Researcher: How does a binder hold a surface where lysine, arginine and glutamate sit among prolines and phenylalanines? Charges that give up their water need partners, while the nonpolar patches need covering. This site belongs to an N-acetyltransferase from Limosilactobacillus, and the binder is a nanobody, numbered sequentially along its chain.

The target sequence is: MHYKYENNVLTVTNDQGEYVGELDYPAIPDYDNRYAIERVFVASTYRGTGVASDLVKTFVEHAKEEGWVIKLMCPYAVAQFKHHPEYQKVLLPEDRFPTTFTD

The starting nanobody is: EVQLVESGGGLVQTGGSLRLSCTASGSISEFEDIGWYRQVPGTQYELVAGIYRGVIKLYEDSVKGRFTISRDNAKNTLYLQMNSLKPEDTGMYYCAGFDDEAWELSWGQGTQVTVSS

Structure prediction before any mutation:
């Protein structure tokens, strides 16, 4: 699987260069280096194979490296951040929320 | 894993004061990001006050000038001093912080604050 950042889209392709899915991360002008996760999409033949969760993981790792600050605008991304509370480091403190381990 | 425990909540009249405390099972100074959140049941969590990136104090607009966050490393405690309390300050108050060594979000069980008119 190959990942490419271009025009505020993280695209994933297979080893044959075929489209597999994407994560859309438009800029938000309220802070420097601020982006939303707006959409996570996986082609129907790849659904249920972990591609969507890998897209979010890859994006979060990139955001940590680049010092990007993320806003969640996608229900799938919200669910991923609930299951991976360590991802919340890339959110502003006002956007953070409790997870299952706080009950 | 660092655990956070809140205390100091209670019932107080409008105009009163409370001081919330948050103690850590490890060292409170290890948190770059730690703060206080509140929730009225059925609503979203709201950041009340926080320490961001170790040094930046953040306050929600409605509490500025009334609430003060502080960290006492010698006592291993994060404080929230709440003055001039209003009924709209009523809610469950949580201490929460990101433990960068464990790469885990730590979130307490909460302490109830109730402000009567």
């Amino acid at each position: 699987m190959h990942y490419k950042y271009e025009n505020n889209v993280l695209t994933v392709t297979n080893d044959q260069g075929e489209y597999v899915g994407e994560l859309d991360y438009p800029a938000i002008p309220d802070y420097d280096n601020r982006y939303a996760i707006e959409r996570v999409f996986v082609a129907s033949t790849y659904r249920g194979t972990g591609v969507a969760s890998d897209l979010v993981k890859t994006f979060v790792e990139h955001a940590k490296e680049e010092g990007w600050v993320i806003k969640l605008m996608c229900p799938y991304a919200v669910a991923q951040f609930k299951h991976h509370p360590e991802y919340q480091k890339v959110l502003l403190p006002e956007d953070r929320f409790p997870t299952t381990f706080t009950d | 894993e660092v655990q956070l425990v809140e205390s100091g909540g209670g019932l107080v009249q409008t105009g009163g004061s409370l001081r919330l405390s948050c103690t850590a099972s490890g060292s409170i100074s290890e948190f770059e990001d730690i703060g206080w959140y509140r929730q009225v049941p059925g609503t979203q969590y709201e950041l009340v006050a926080g320490i961001y990136r170790g040094v930046i104090k953040l306050y929600e607009d409605s509490v500025k000038g009334r609430f003060t966050i502080s960290r006492d490393n010698a006592k291993n405690t994060l404080y929230l001093q709440m003055n001039s309390l209003k009924p709209e300050d009523t809610g469950m108050y949580y201490c929460a912080g990101f433990d960068d060594e464990a790469w885990e979000l730590s979130w307490g069980q909460g302490t109830q604050v109730t402000v009567s008119s």

Modeller: The structures and the binding effects here all come from computed models of the interface, with nothing measured. Each mutant is compared with the parent, meaning the best design up to that point.

Researcher: Could D33→R, in the binder's CDR1, cost it some grip on the target?

Modeller: Yes, the predicted grip loosens. D33 forms salt bridges with target K89 and R96 and also rests against R96. The mutant has no reliable pose, but arginine would put positive charge beside positive charge, so repulsion is a likely cause.

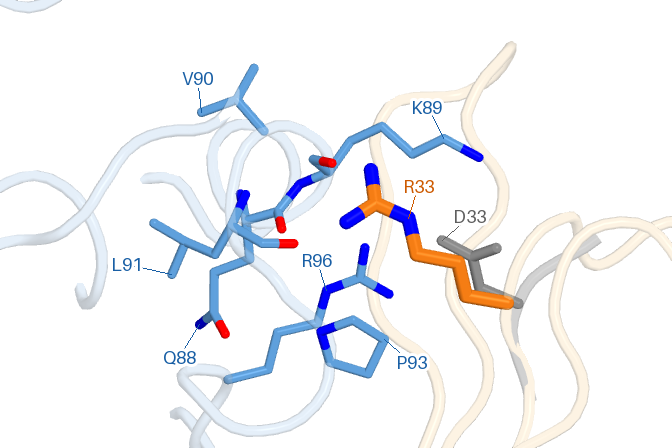
D33→R overlaid on the parent's pose, with the old side chain gray, the new one orange, and target residues including K89 and R96 blue. Each close-up shows one of several predicted models, with close polar atoms joined by dashes; some don't hold up in repeat predictions, and the text doesn't count them.

Researcher: Does L58→V, in CDR2, weaken or strengthen the association?

Modeller: It is predicted to weaken it. L58 lies against the ring of target P93. Valine is also nonpolar, but it is shorter and may not reach as well. That is an inference, since the mutant's placement is uncertain.

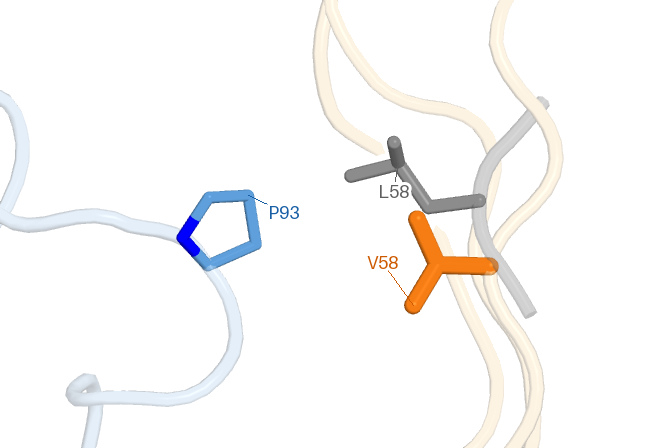
L58→V beside target P93.

Researcher: Does E32→Q, in CDR1, bind more tightly than the parent?

Modeller: No, predicted binding is weaker. E32 makes a salt bridge with target K89. Glutamine keeps nearly the same shape without the charge, and no dependable pose emerges, which suggests that the charge itself matters.

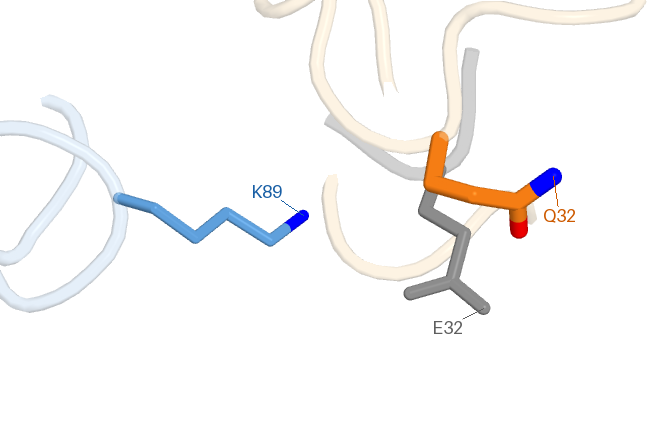
E32→Q beside target K89.

Researcher: Up, down or flat: how does L58→R + E104→S affect binding?

Modeller: Up, by prediction, so this becomes the parent. R58 keeps leucine's contact with target P93 and adds a salt bridge to target E94, as suits a long side chain with a charged tip. CDR3 position 104 has no steady contact as either glutamate or serine. The bridge is a tempting explanation, but neither mutation is tested alone.

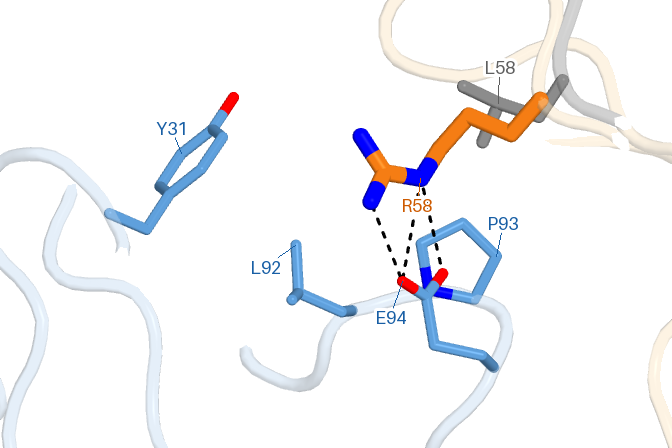
L58→R near target Y31, L92, P93 and E94.

Researcher: Could I28→L + G54→S + R58→L cost the binder some grip?

Modeller: No, the modelled grip tightens, and this is the new parent, still carrying S104. Restoring leucine at 58 gives up the bridge to target E94 and keeps the P93 contact, so that bridge appears dispensable. Position 28 in CDR1 and position 54 in CDR2 have no steady target contact before or after. The pose shifts, and the contacts do not explain the gain.

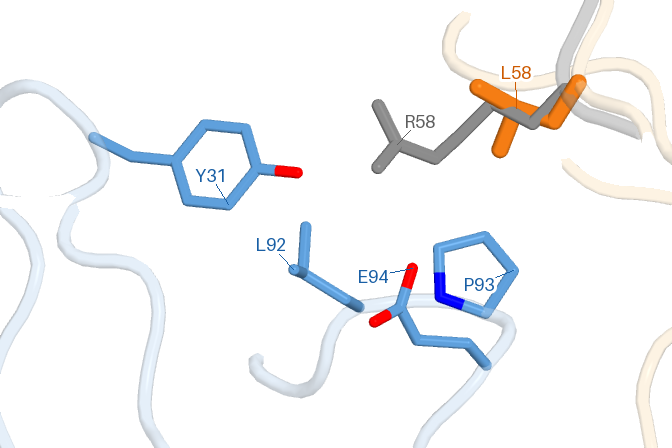
R58→L near target Y31, L92, P93 and E94.

Researcher: Does Y52→F + F98→I weaken or strengthen the association?

Modeller: It weakens it greatly in the prediction. Binder Y52, in CDR2, covers target L92 and P93, while F98, in CDR3, lies against target E86 and K89. One loses its hydroxyl and the other its flat ring. The mutant has no reliable pose, and either change could be responsible.

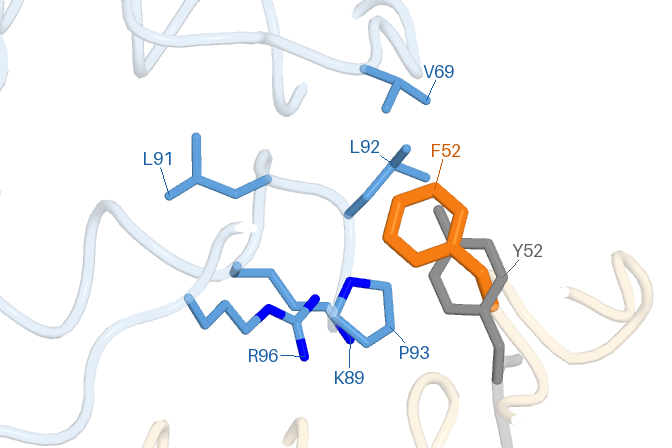
Y52→F among target residues including L92, P93 and R96.

Researcher: Does F98→P + L105→G bind more tightly than the parent?

Modeller: No, binding is expected to be far weaker. Proline removes the aromatic ring from target E86 and K89 and constrains the backbone. Glycine removes a CDR3 leucine that only grazes target P85, Q88 and F97. Together they may also reshape the loop, though no trustworthy pose is available to show it.

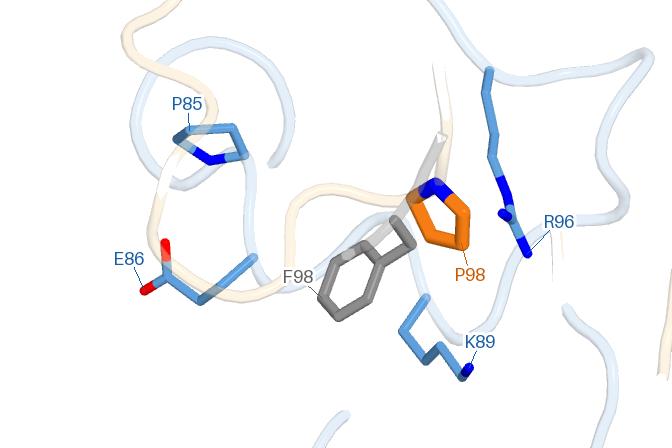
F98→P overlaid on the parent's pose, near target P85, E86, K89 and R96.

Researcher: Up, down or flat for E30→G + R53→Q + W103→F?

Modeller: Down, in the model. At CDR3 position 103, phenylalanine keeps tryptophan's contacts with target K64, E86 and K89. CDR1 position 30 has no steady contact either way, and CDR2 position 53 loses a faint touch on target V69. The pose shifts and binder Y52 comes off target L92. That lost packing may contribute, but it cannot be traced to one mutation.

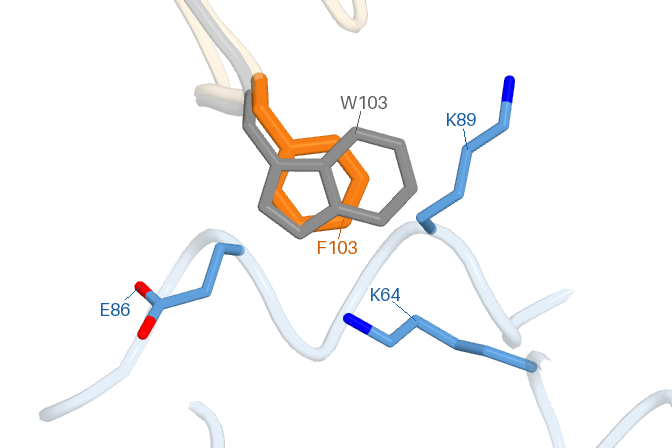
W103→F beside target K64, E86 and K89.

Researcher: Could E32→D + W103→E cost the binder some grip?

Modeller: Yes, the computed grip loosens. Aspartate keeps the charge at 32 but is shorter, and the salt bridge to target K89 fades to a marginal contact. E103 only brushes target E86, a like charge, where tryptophan lies against K64, E86 and K89. Lost reach and lost ring surface could both contribute.

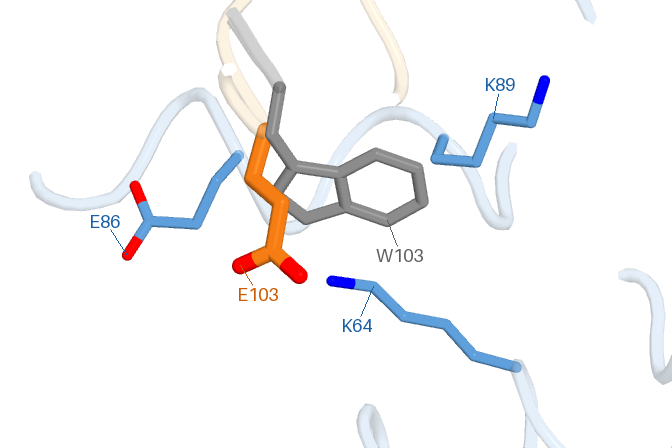
W103→E beside target K64, E86 and K89.

Researcher: Does D33→N + Y52→R + D100→E weaken or strengthen the association?

Modeller: It is predicted to weaken it sharply, leaving no dependable pose. N33 lacks the charge that pairs with target K89 and R96, and R52 puts a charge where a ring covers L92 and P93. In CDR3, D100 also bridges to K89, and glutamate keeps that charge on a longer arm. The separate effects are unknown.

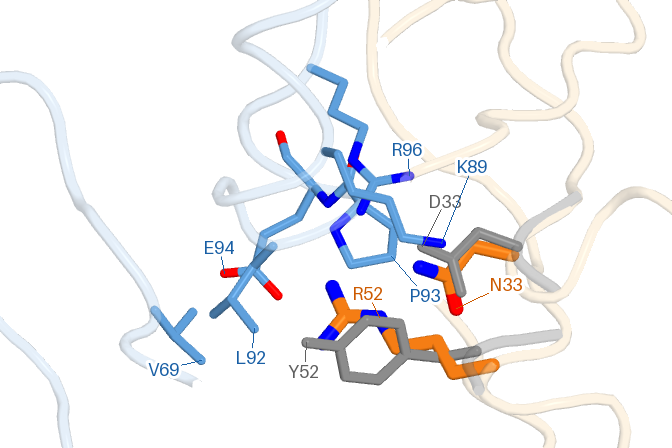
Y52→R and D33→N overlaid on the parent's pose, near target residues including K89, L92, P93 and R96.

Researcher: Does Y52→D + L105→I bind more tightly than the parent?

Modeller: No, modelled binding is much weaker, and the placement is uncertain. A small, charged aspartate seems a poor cover for the nonpolar target L92 and P93. Isoleucine looks milder, since L105 only skims P85, Q88 and F97, but its branching near the backbone could affect the loop.

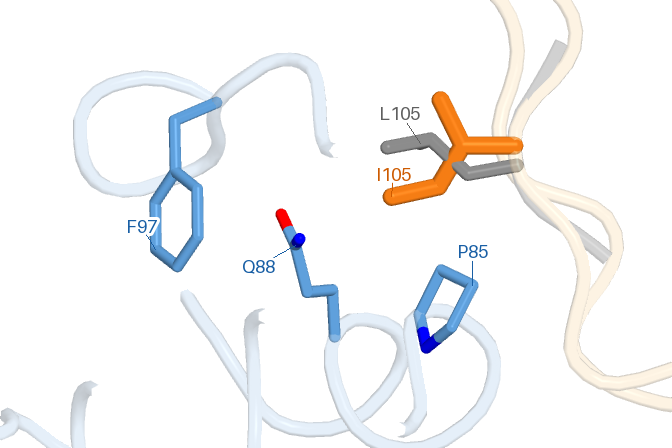
L105→I overlaid on the parent's pose, near target P85, Q88 and F97.

Researcher: Up, down or flat for I56→L + K57→A + W103→F?

Modeller: Far down, by prediction, with no reliable pose. I56 and K57, in CDR2, make no steady target contact, while W103 meets target K64, E86 and K89. Phenylalanine keeps those contacts in the earlier W103→F mutant, so contacts alone do not explain a drop this large. The CDR2 residues might help hold their loop in shape.

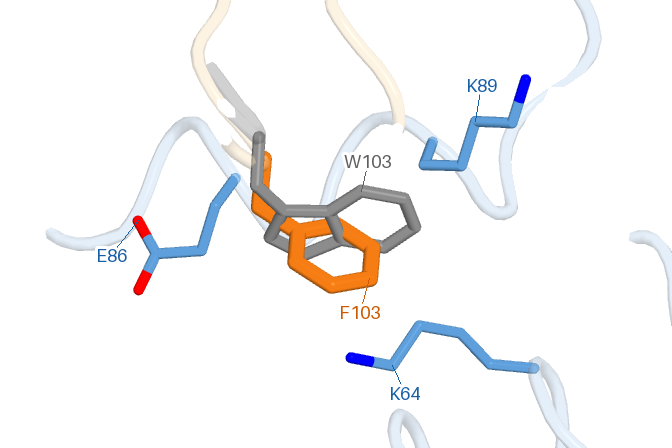
W103→F near target K64, E86 and K89.

Researcher: Could F98→V + L105→I cost the binder some grip?

Modeller: Yes, the predicted grip loosens greatly. Both positions stay nonpolar, yet the model finds no convincing pose. Valine offers much less surface than phenylalanine to the side chains of target E86 and K89. Isoleucine again replaces a leucine that makes only light contact, and its share of the loss remains open.

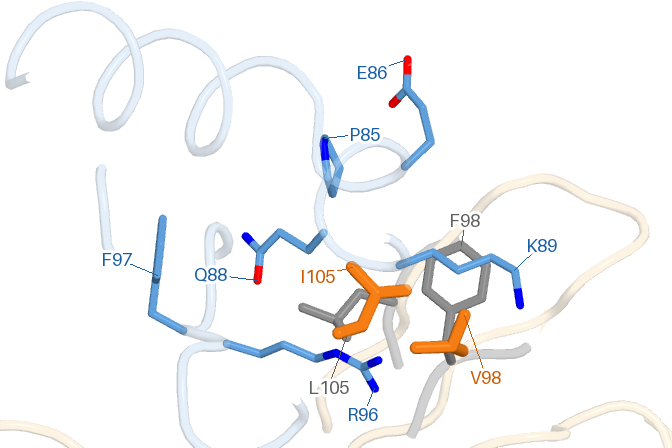
L105→I and F98→V near target residues including P85, E86, K89 and F97.

Researcher: Does D33→S + L58→E + D100→N weaken or strengthen the association?

Modeller: It is expected to weaken it severely. S33 and N100 remove negative partners of target K89, and S33 also forfeits the pairing with R96. E58 puts an acid where leucine meets P93, near the target's own E94. Poorer charge matching is a reasonable reading, although the pose is too uncertain to confirm it.

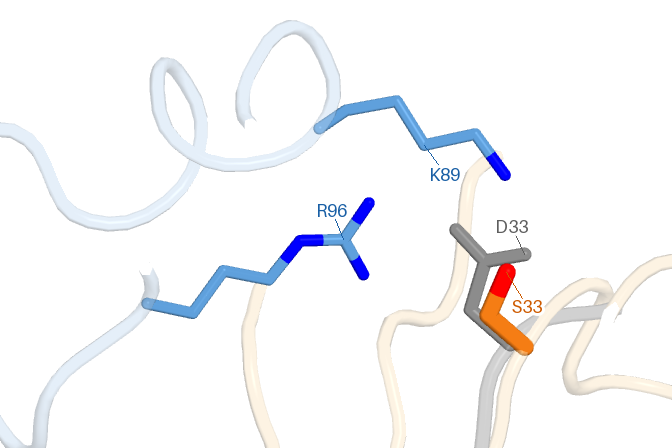
D33→S overlaid on the parent's pose, beside target K89 and R96.

Researcher: Does D33→M + F98→Y bind more tightly than the parent?

Modeller: No, computed binding is far weaker, again without a dependable pose. Methionine cannot replace aspartate's salt bridges to target K89 and R96. Tyrosine keeps the ring that meets E86 and K89 but adds a hydroxyl that needs room. Since D33 changes too, this says little about tyrosine alone.

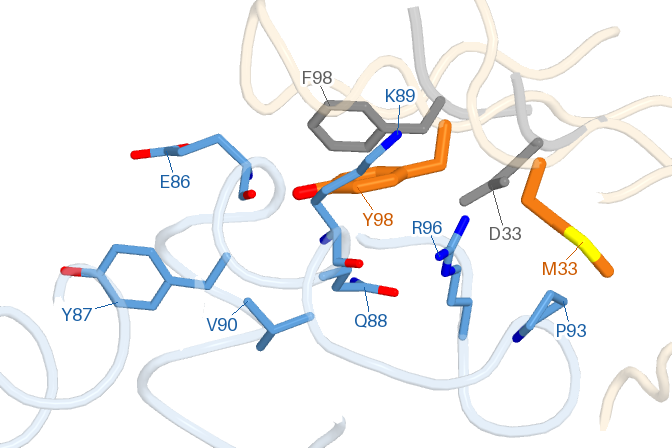
F98→Y and D33→M overlaid on the parent's pose, near target residues including E86, K89 and R96.

Researcher: Up, down or flat for E30→S?

Modeller: Up, in the prediction, and it becomes the parent. Neither glutamate nor serine at this CDR1 position contacts the target steadily, but the pose shifts. The gain belongs to this lone mutation, though no contact at 30 accounts for it. An indirect effect on the loop is possible.

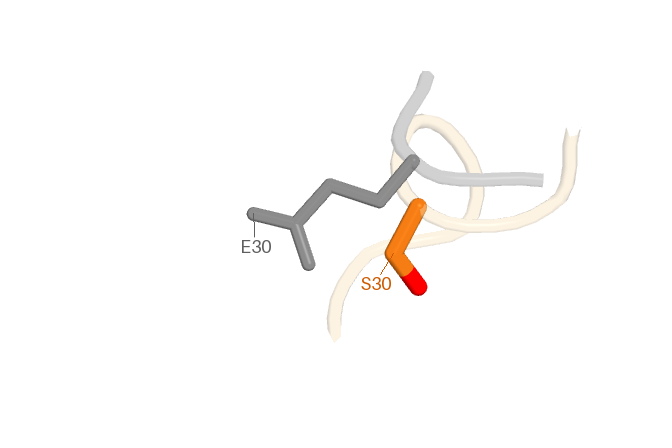
E30→S, with no target residue close enough to be drawn.

Researcher: Could F98→D + W103→I cost the binder some grip?

Modeller: Yes, the modelled grip loosens drastically, and no reliable pose remains. Both CDR3 rings that lie against target E86 and K89 are gone, including the tryptophan that reaches K64. Aspartate might attract K89, but it could also repel E86, and neither replacement supplies a broad, flat face.

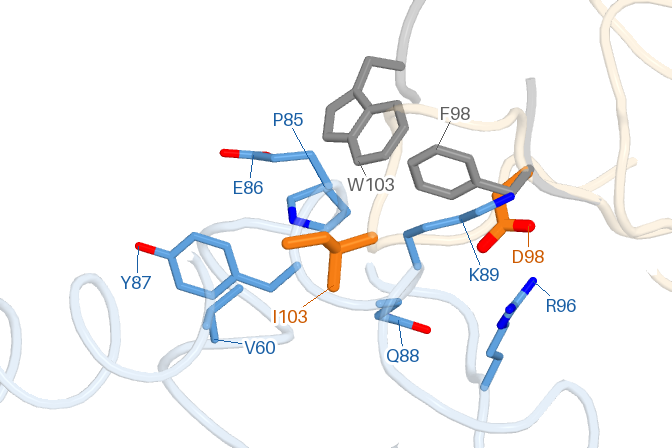
F98→D and W103→I overlaid on the parent's pose, near target residues including E86, K89 and R96.

Researcher: Which design comes out best overall?

Modeller: The one carrying I28→L + E30→S + G54→S + E104→S. It is predicted to bind far better than the start, with a confidently modelled interface, although none of those positions makes a steady target contact.

Its sequence is: EVQLVESGGGLVQTGGSLRLSCTASGSLSSFEDIGWYRQVPGTQYELVAGIYRSVIKLYEDSVKGRFTISRDNAKNTLYLQMNSLKPEDTGMYYCAGFDDEAWSLSWGQGTQVTVSS

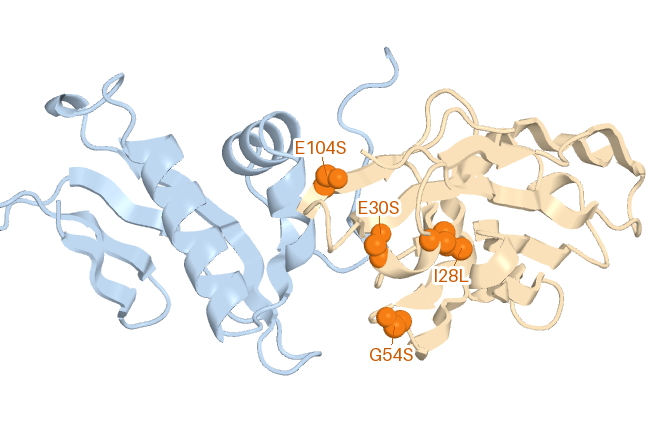
The final complex, with the target pale blue, the binder pale orange, and side chains that differ from the start as orange spheres.

Researcher: What does this target want from a binder?

Modeller: The predictions favor acids around target K89: binder E32, D33 and D100, with D33 also pairing with R96. Single mutations support keeping the charge at 32 and avoiding a positive one at 33. They also favor the rings of F98 and W103 against target E86 and K89, with W103 reaching K64 and L105 resting on P85. The evidence for D100 and these CDR3 residues comes from combined mutations.

Target L92 and P93 appear to want nonpolar cover, from Y52 on both and from a side chain at 58 long enough to reach P93. Leucine and arginine both manage that, while valine fares worse.

The framework supplies the rest, though no mutant tests it. Binder Y37 hydrogen-bonds to the backbone of target P93, and L47 lies against P93 and E94. Y45 and W107 cover target P98 and, along with binder Y94, reach F101 in the final model, where W107 also meets R96 and F97.

Overall, the predictions favor keeping this core and exploring the loop positions around it, though changes there can also hurt. They argue against neutralizing or reversing the acids that face K89, trading the rings for small or charged side chains, and assuming that a similar residue will fit just as well.